Point mutations in a minibinder against a Ponticaulis Hsp90 activator homologue

The target is the Activator of Hsp90 ATPase homologue 1/2-like C-terminal domain-containing protein from Ponticaulis.

Target sequence: MAKPARPAGCLFQGRGMTMTQTGMLHRTTVLEKSFGVGVAKVFAAWADLDKRSQWNSPSDEVVIKYTEDDFSVGGKDVSLCLVGDQILAEVVGVYHDIVPEERIVYTEIIKTGEGFMLGISQVSVGFTATEAGTDMVVTLQTVALAGGEIIDEVAAGWTASMGKLEEVLAG

Starting binder sequence: MIIRDGDIVAEITADREKKRAIITAINTRTGKSVEKEAKAKSPSDLTAEIPVELVEIKARYLRRR

Modelled complex:
């Protein structure tokens, strides 16, 4: 089973939920995590593509491949969620605000491998230096555009990614 | 880690050595709480299992309204 573990969500194909599209669904999810390392190291794990690729892959079976990466205000990331030769999702991220060691604000646009729009997630990341290390807060504001499944999938993917980020920073 | 999702607040405490995590969730509107354990064969598998358990916990609280 493919499991999400990245900042840009990865669609669960085996988790069916059917909802009528009589209105748009949206939800705000906030994730708070503390790290025992300094803020510069935590921020670098977001800024460096090599580091980001280490913590955003959901499993050995699901590969995240970046086709574009431009970590700057106005810059764009494009990533593909792959299982074998099948593209499960395409995620386009656009950065709106980057203040080194303080915050990152960007928008994720999430489509299936066939190009159907699934949702849009506004992502705001804040970093605070603490005596013990770093506190990080991720705020996800997700709107579902094809059905409510994407809201839980985004939250699940970010939850897994935060665990992998902790693993990467501890090594 | 703490996750706030609508009325649901969850705290996740992982023990990588034991390859286990405790997920404690409360519906802040109703006061109902649940504690669940996530287990795996490796720390990496544990990381992937946590969001699966959390989805199940959240579904339970939504259906008990």
């Amino acid at each position: 089973m493919a499991k999400p573990a990245r900042p840009a969500g990865c669609l669960f194909q085996g988790r069916g939920m059917t909802m009528t599209q009589t209105g748009m669904l949206h939800r705000t999810t906030v994730l708070e995590k503390s790290f025992g390392v300094g803020v510069a190291k935590v921020f670098a794990a977001w800024a460096d593509l090599d580091k980001r690729s280490q913590w955003n892959s959901p499993s050995d079976e699901v590969v995240i491949k970046y086709t574009e990466d431009d970590f700057s205000v106005g810059g764009k990331d494009v990533s593909l969620c792959l299982v074998g030769d099948q593209i499960l999702a395409e995620v386009v991220g656009v950065y709106h605000d980057i203040v080194p060691e303080e915050r990152i604000v960007y928008t994720e646009i999430i489509k299936t491998g066939e190009g159907f729009m699934l949702g849009i997630s506004q992502v705001s990341v804040g970093f605070t230096a603490t005596e013990a290390g770093t506190d990080m807060v991720v705020t996800l504001q997700t709107v579902a555009l094809a059905g409510g499944e994407i809201i839980d999938e985004v939250a699940a993917g970010w939850t897994a990614s935060m665990g992998k980020l902790e693993e990467v920073l501890a090594g | 880690m703490i996750i706030r999702d609508g009325d649901i607040v969850a705290e996740i405490t992982a023990d990588r050595e034991k390859k286990r995590a405790i997920i404690t969730a409360i519906n802040t509107r109703t006061g109902k709480s649940v504690e669940k354990e996530a287990k795996a064969k490796s720390p990496s598998d544990l990381t992937a299992e946590i969001p699966v358990e959390l989805v199940e916990i959240k579904a339970r609280y939504l259906r008990r309204r």

All structures and binding effects described here are predicted by computation, not measured in a laboratory.

Mutating Arg16 to His, in a binder loop, is predicted to leave binding about as strong as in the starting design, which remains the reference. The arginine lies against target Glu167 and forms a salt bridge with it, whereas histidine only grazes Glu166 and Glu167. That charge pair appears dispensable.

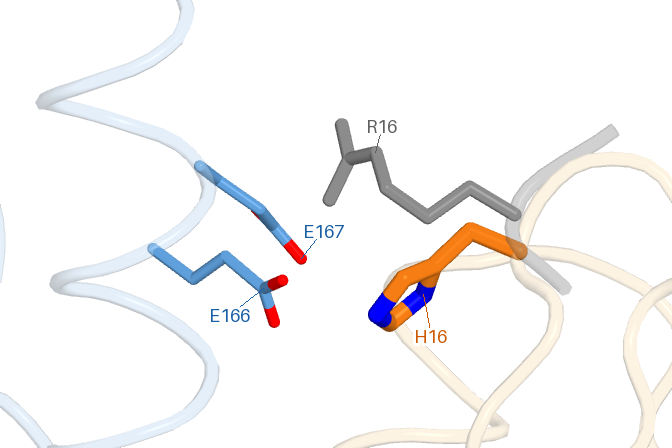
Arg16 to His beside target Glu166 and Glu167, with the old side chain gray, the new one orange and target residues blue. Only one of the repeated predictions is pictured each time, with dashes for its possible hydrogen bonds; the description keeps to bonds found in a majority of the models.

With Pro51 to Ala, in the binder's helix, predicted binding suffers badly. The proline rests on target Ala156, Thr159 and Ala160, and without it the binder has no reliable placement. Its compact ring probably suits this patch of small side chains on the target helix.

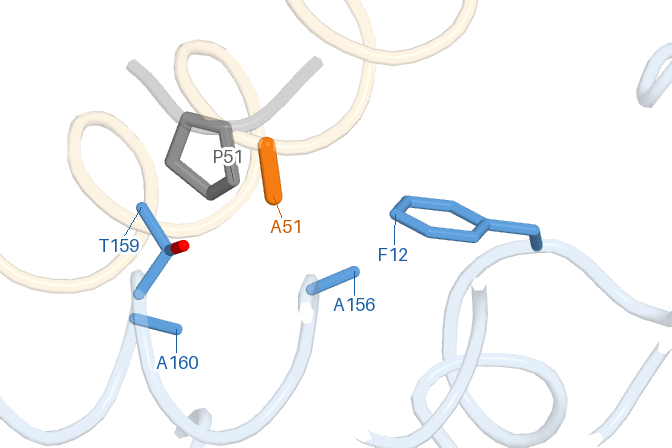
Pro51 to Ala, with target Phe12, Ala156, Thr159 and Ala160.

The Ile2 to Ser variant's computed affinity stays about level with the reference. This position, in the binder's first strand, makes a main-chain hydrogen bond to target Glu32, which serine preserves. Binder Gly6 gains a backbone bond to target Thr28, while binder Arg4 loses its salt bridge to Glu32.

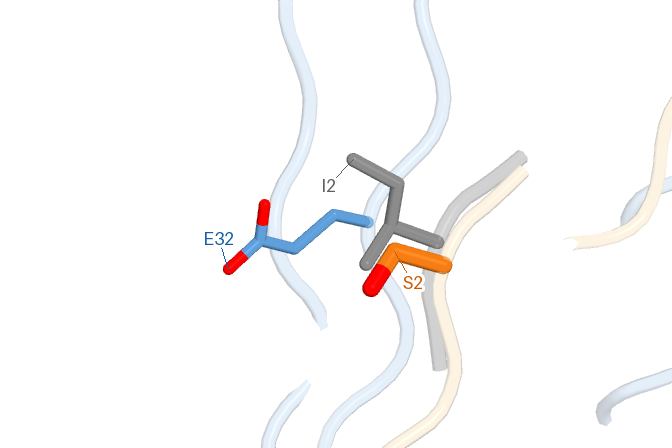
Ile2 to Ser, with target Glu32.

Next door on the strand, Met1 to Val lowers predicted binding sharply. Methionine touches both Lys33 on the target strand and Thr159 and Met162 on the target helix, and the valine variant cannot be placed with confidence. A short, branched side chain presumably cannot span the two elements.

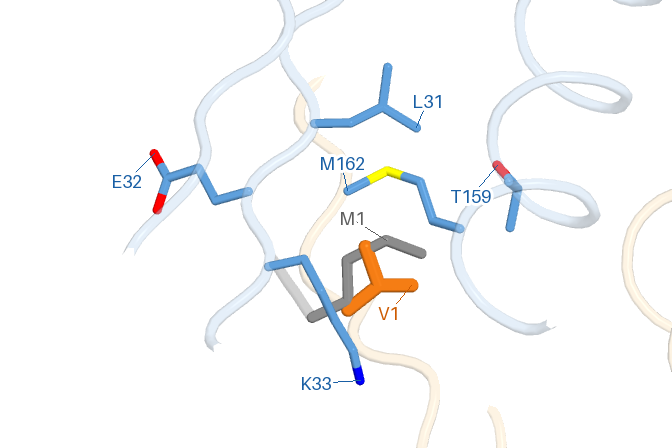
Met1 to Val, with target Leu31, Glu32, Lys33, Thr159 and Met162.

Val55 to Met, in the binder's helix, is expected to strengthen binding. Valine makes no consistent contact, but methionine reaches target Ala156, so the longer, flexible side chain may extend the nonpolar contact beside binder Pro51. This variant becomes the reference, and Met55 is carried forward.

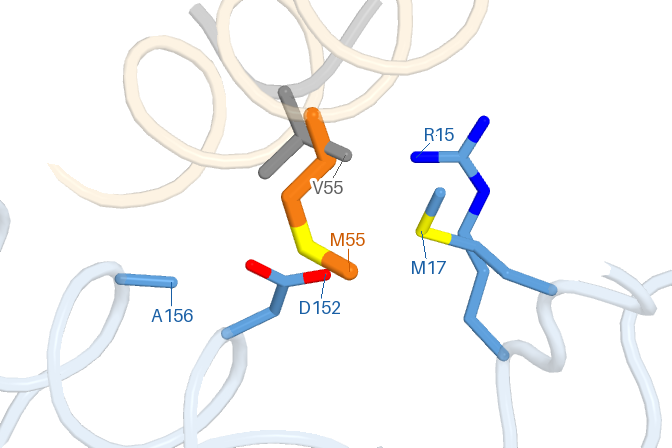
Val55 to Met, with target Arg15, Met17, Asp152 and Ala156.

Pro51 to Ala, now on the Met55 background, is predicted to make the binder far weaker than the reference. Proline covers target Ala156 and Thr159, alanine keeps only Ala156, and binder Thr47 loses its hydrogen bond to target Glu167. Met55 apparently cannot make up for the missing ring.

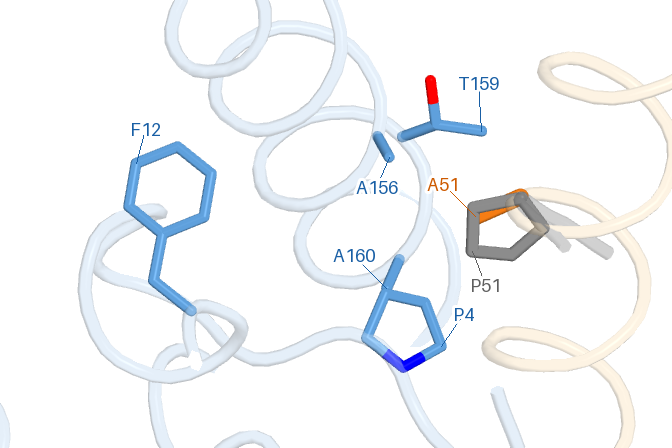
Pro51 to Ala, with target Pro4, Phe12, Ala156, Thr159 and Ala160.

With Ala59 to Leu, farther along the helix, modelled binding is essentially unaffected. Alanine has no regular partner, and leucine merely brushes target Met17, while binder Met55 shifts from target Ala156 to Asp152. The added bulk seems to find little to rest on, and it is not kept.

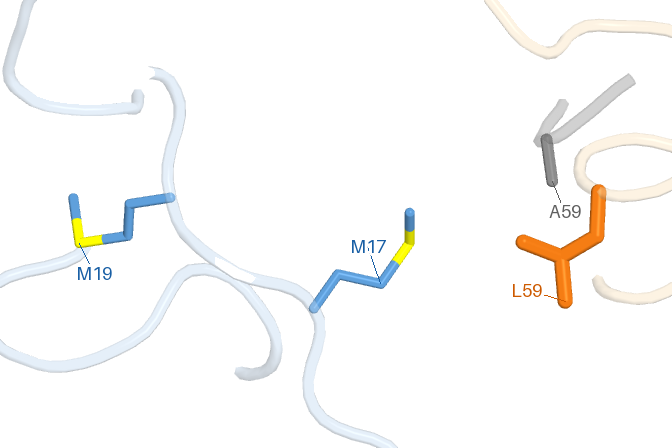
Ala59 to Leu, with target Met17 and Met19.

The Val52 to Ile variant's predicted affinity stays close to the reference. This helix position has no steady contact as valine, and the extra carbon brings only a glancing touch on target Phe12, probably too little to matter.

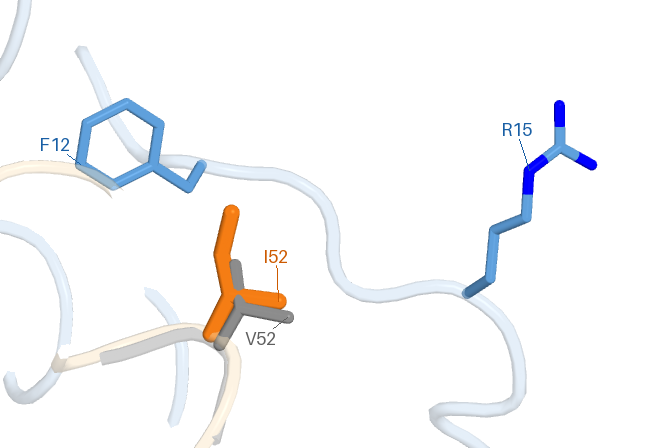
Val52 to Ile, with target Phe12 and Arg15.

Here Pro51 to Val lowers computed binding greatly. Valine retains the contacts with target Ala156 and Thr159 and even adds Ala160. However, binder Thr47 loses target Gly163 and its hydrogen bond to Glu167, and binder Met55 leaves Ala156. Taken with the alanine results, this suggests that proline's shape or backbone constraint sets how the whole helix sits, which nonpolar bulk alone does not reproduce.

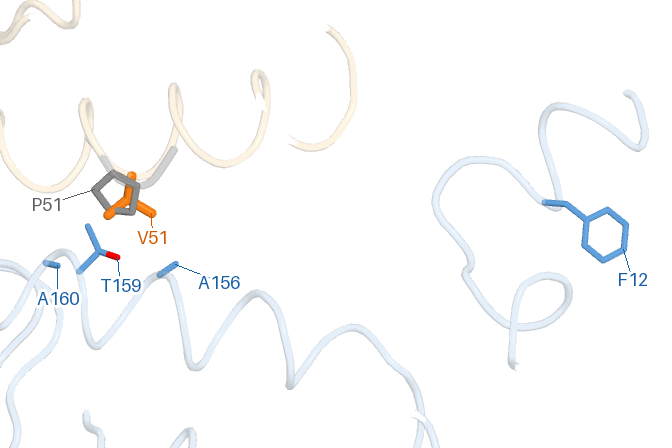
Pro51 to Val, with target Phe12, Ala156, Thr159 and Ala160.

Lys58 to Leu, also in the helix, is expected to weaken binding severely. The lysine lies near the positive target Arg27, but in this reference it also forms a salt bridge with target Asp152. Leucine engages neither, and binder Ile3 comes away from target Thr159. The bridge may be worth more than the repulsion costs.

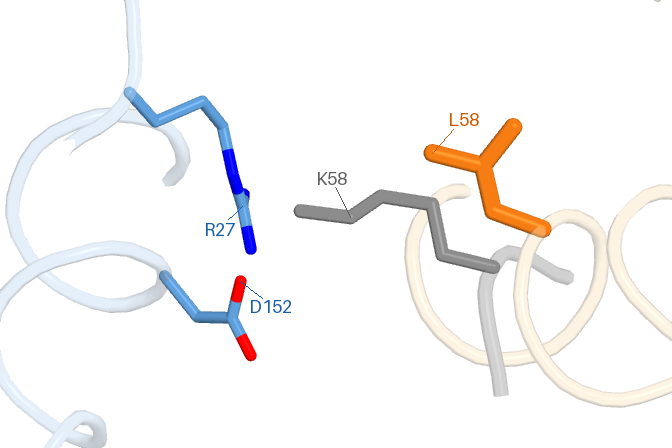
Lys58 to Leu, with target Arg27 and Asp152.

Arg4 to Gly, in the first strand, is predicted to leave the binder much less able to bind. Arg4 pairs with target Val30 through the backbone, and the variant has no dependable binding position. Glycine could make the same hydrogen bond, so I suspect that its flexibility undermines the strand.

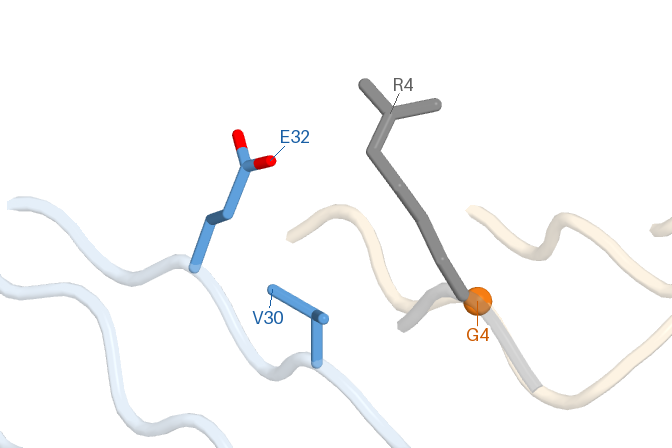
Arg4 to Gly, overlaid on the reference pose, with target Val30 and Glu32.

With Ser44 to Ala, early in the helix, predicted binding hardly moves. Both side chains only skim target Asp60 and Glu167, so the hydroxyl seems to contribute little in this setting.

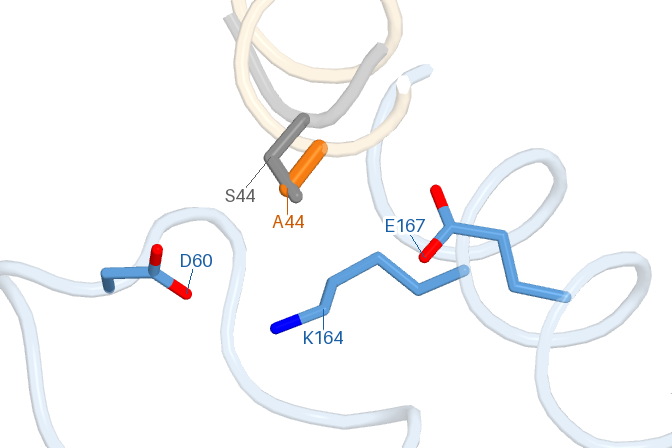
Ser44 to Ala, with target Asp60, Lys164 and Glu167.

The Val52 to Ala variant's modelled affinity remains about that of the reference. Neither residue holds a lasting contact with the target. As isoleucine is also neutral, this helix position appears tolerant of modest changes in size.

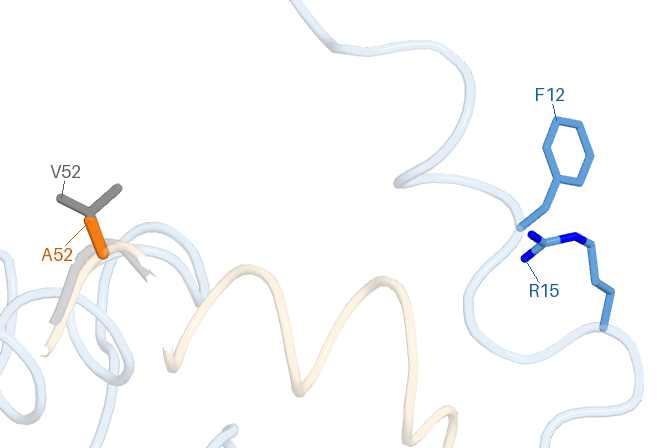
Val52 to Ala, with target Phe12 and Arg15.

Back on the strand, Ile2 to Val keeps computed binding steady. The backbone bond to target Glu32 persists, as it does with serine. Binder Met55 loses its contact with target Ala156 at no evident cost, a reason for caution in crediting that contact for the earlier gain.

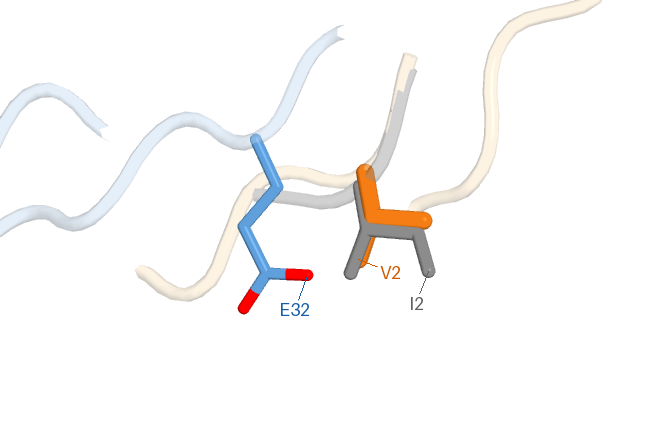
Ile2 to Val, with target Glu32.

Ile50 to Glu, in the helix, is expected to weaken binding. Isoleucine lightly touches target Thr159, while glutamate has no stable partner. Binder Ile3 and Met55 lose target Thr159 and Ala156 respectively, although binder Arg16 gains a salt bridge to target Glu166. A charge here may disturb the nonpolar packing that holds the binder's strand and helix in place.

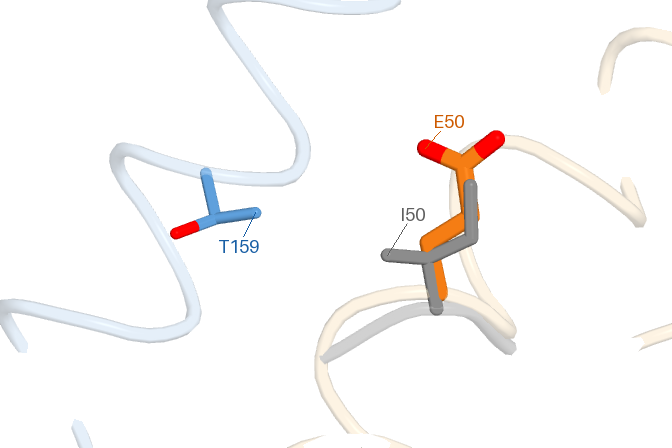
Ile50 to Glu, with target Thr159.

Ile2 to Tyr is predicted to leave the binder about as potent as the reference. The main-chain bond to target Glu32 survives again, while binder Arg4 gains packing against target Val30 and binder Met55 slips off target Ala156. Small, branched and aromatic residues all serve here, consistent with a position that binds through its backbone.

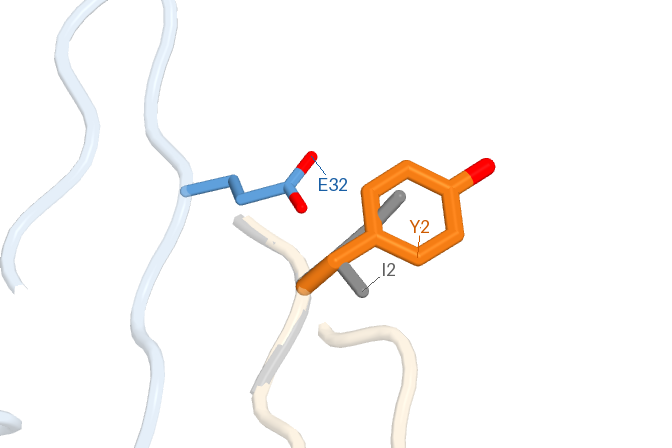
Ile2 to Tyr, with target Glu32.

With Met1 to Tyr, modelled binding suffers heavily. Where methionine fits among target Lys33, Thr159 and Met162, tyrosine yields no convincing complex. Since valine fares similarly, the site seems to need a slender, flexible side chain with some reach.

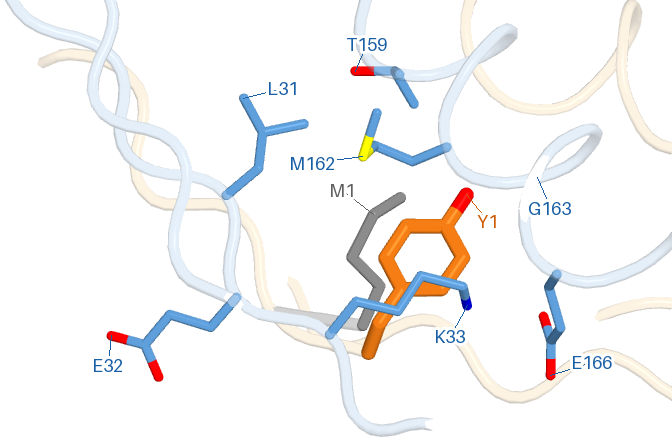
Met1 to Tyr, with target residues including Leu31, Lys33, Thr159 and Met162.

The Lys58 to Glu variant's predicted affinity sinks far below the reference. Glutamate might seem a natural partner for target Arg27, but it makes no steady contact and forfeits the salt bridge to target Asp152. Leucine removes that same bridge, which points to Asp152 as the more important neighbor.

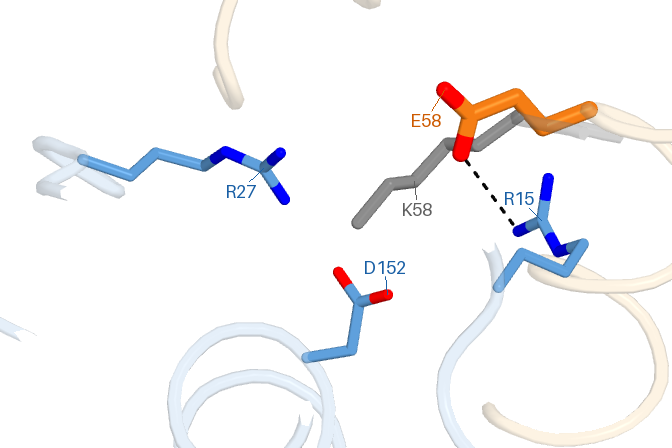
Lys58 to Glu, with target Arg15, Arg27 and Asp152.

Here Thr47 to Asp, in the helix, raises predicted binding, and the variant becomes the reference. Threonine lies against target Ala160, Gly163 and Lys164 and hydrogen bonds to Glu167, while aspartate keeps only Ala160 and Gly163. Binder Arg16 gains target Gly163, but binder Met1, Ile3 and Met55 lose target Thr159, Leu31 and Ala156 respectively. These contacts do not explain the gain. Attraction to nearby Lys164 is conceivable, though no salt bridge appears.

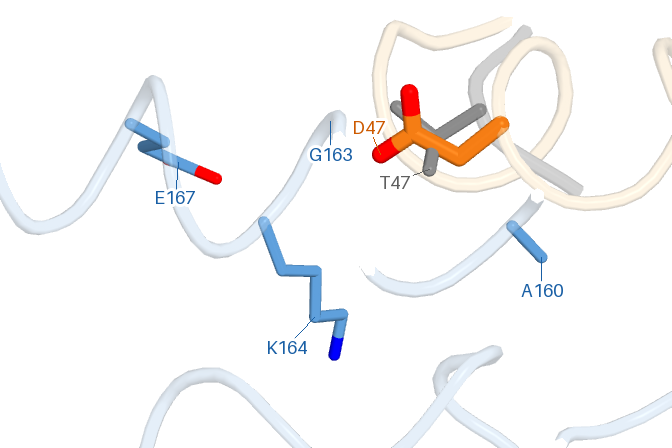
Thr47 to Asp, with target Ala160, Gly163, Lys164 and Glu167.

The best design carries Val55 to Met and Thr47 to Asp. It is predicted to bind far better than the starting design, with a confidently modelled interface.

Final binder sequence: MIIRDGDIVAEITADREKKRAIITAINTRTGKSVEKEAKAKSPSDLDAEIPVELMEIKARYLRRR

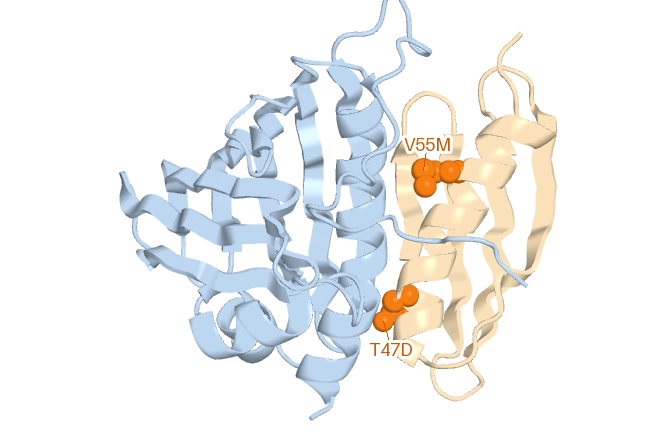
The whole final complex, with the target pale blue, the binder pale orange and the side chains that differ from the start as orange spheres.

The predictions favor a binder that pairs its first strand with target Val30 and Glu32 and lays its helix along the target helix around Ala156 to Gly163. On the binder strand, they favor a flexible methionine at position 1, reaching target Lys33 and Met162, over valine or tyrosine. Position 2 accepts varied side chains, whereas glycine should be avoided at position 4. Binder Ile3 rests on target Thr159 and binder Asp5 pairs with target Arg27, though neither is tested by mutation.

On the binder helix, the predictions favor proline at 51 against target Ala156, Thr159 and Ala160, with alanine and valine both poor substitutes. They prefer aspartate to threonine at 47 and methionine to valine at 55, although Met55 has no steady contact in the final model. Position 50 does better as nonpolar isoleucine than as glutamate. Position 58 does far better as lysine than as leucine or glutamate, even though its bridge to target Asp152 is absent from the final model. The substitutions tried at binder positions 16, 44, 52 and 59 change little, leaving some freedom there, while Met1, Arg4, Pro51 and Lys58 are the residues the predictions most strongly favor keeping.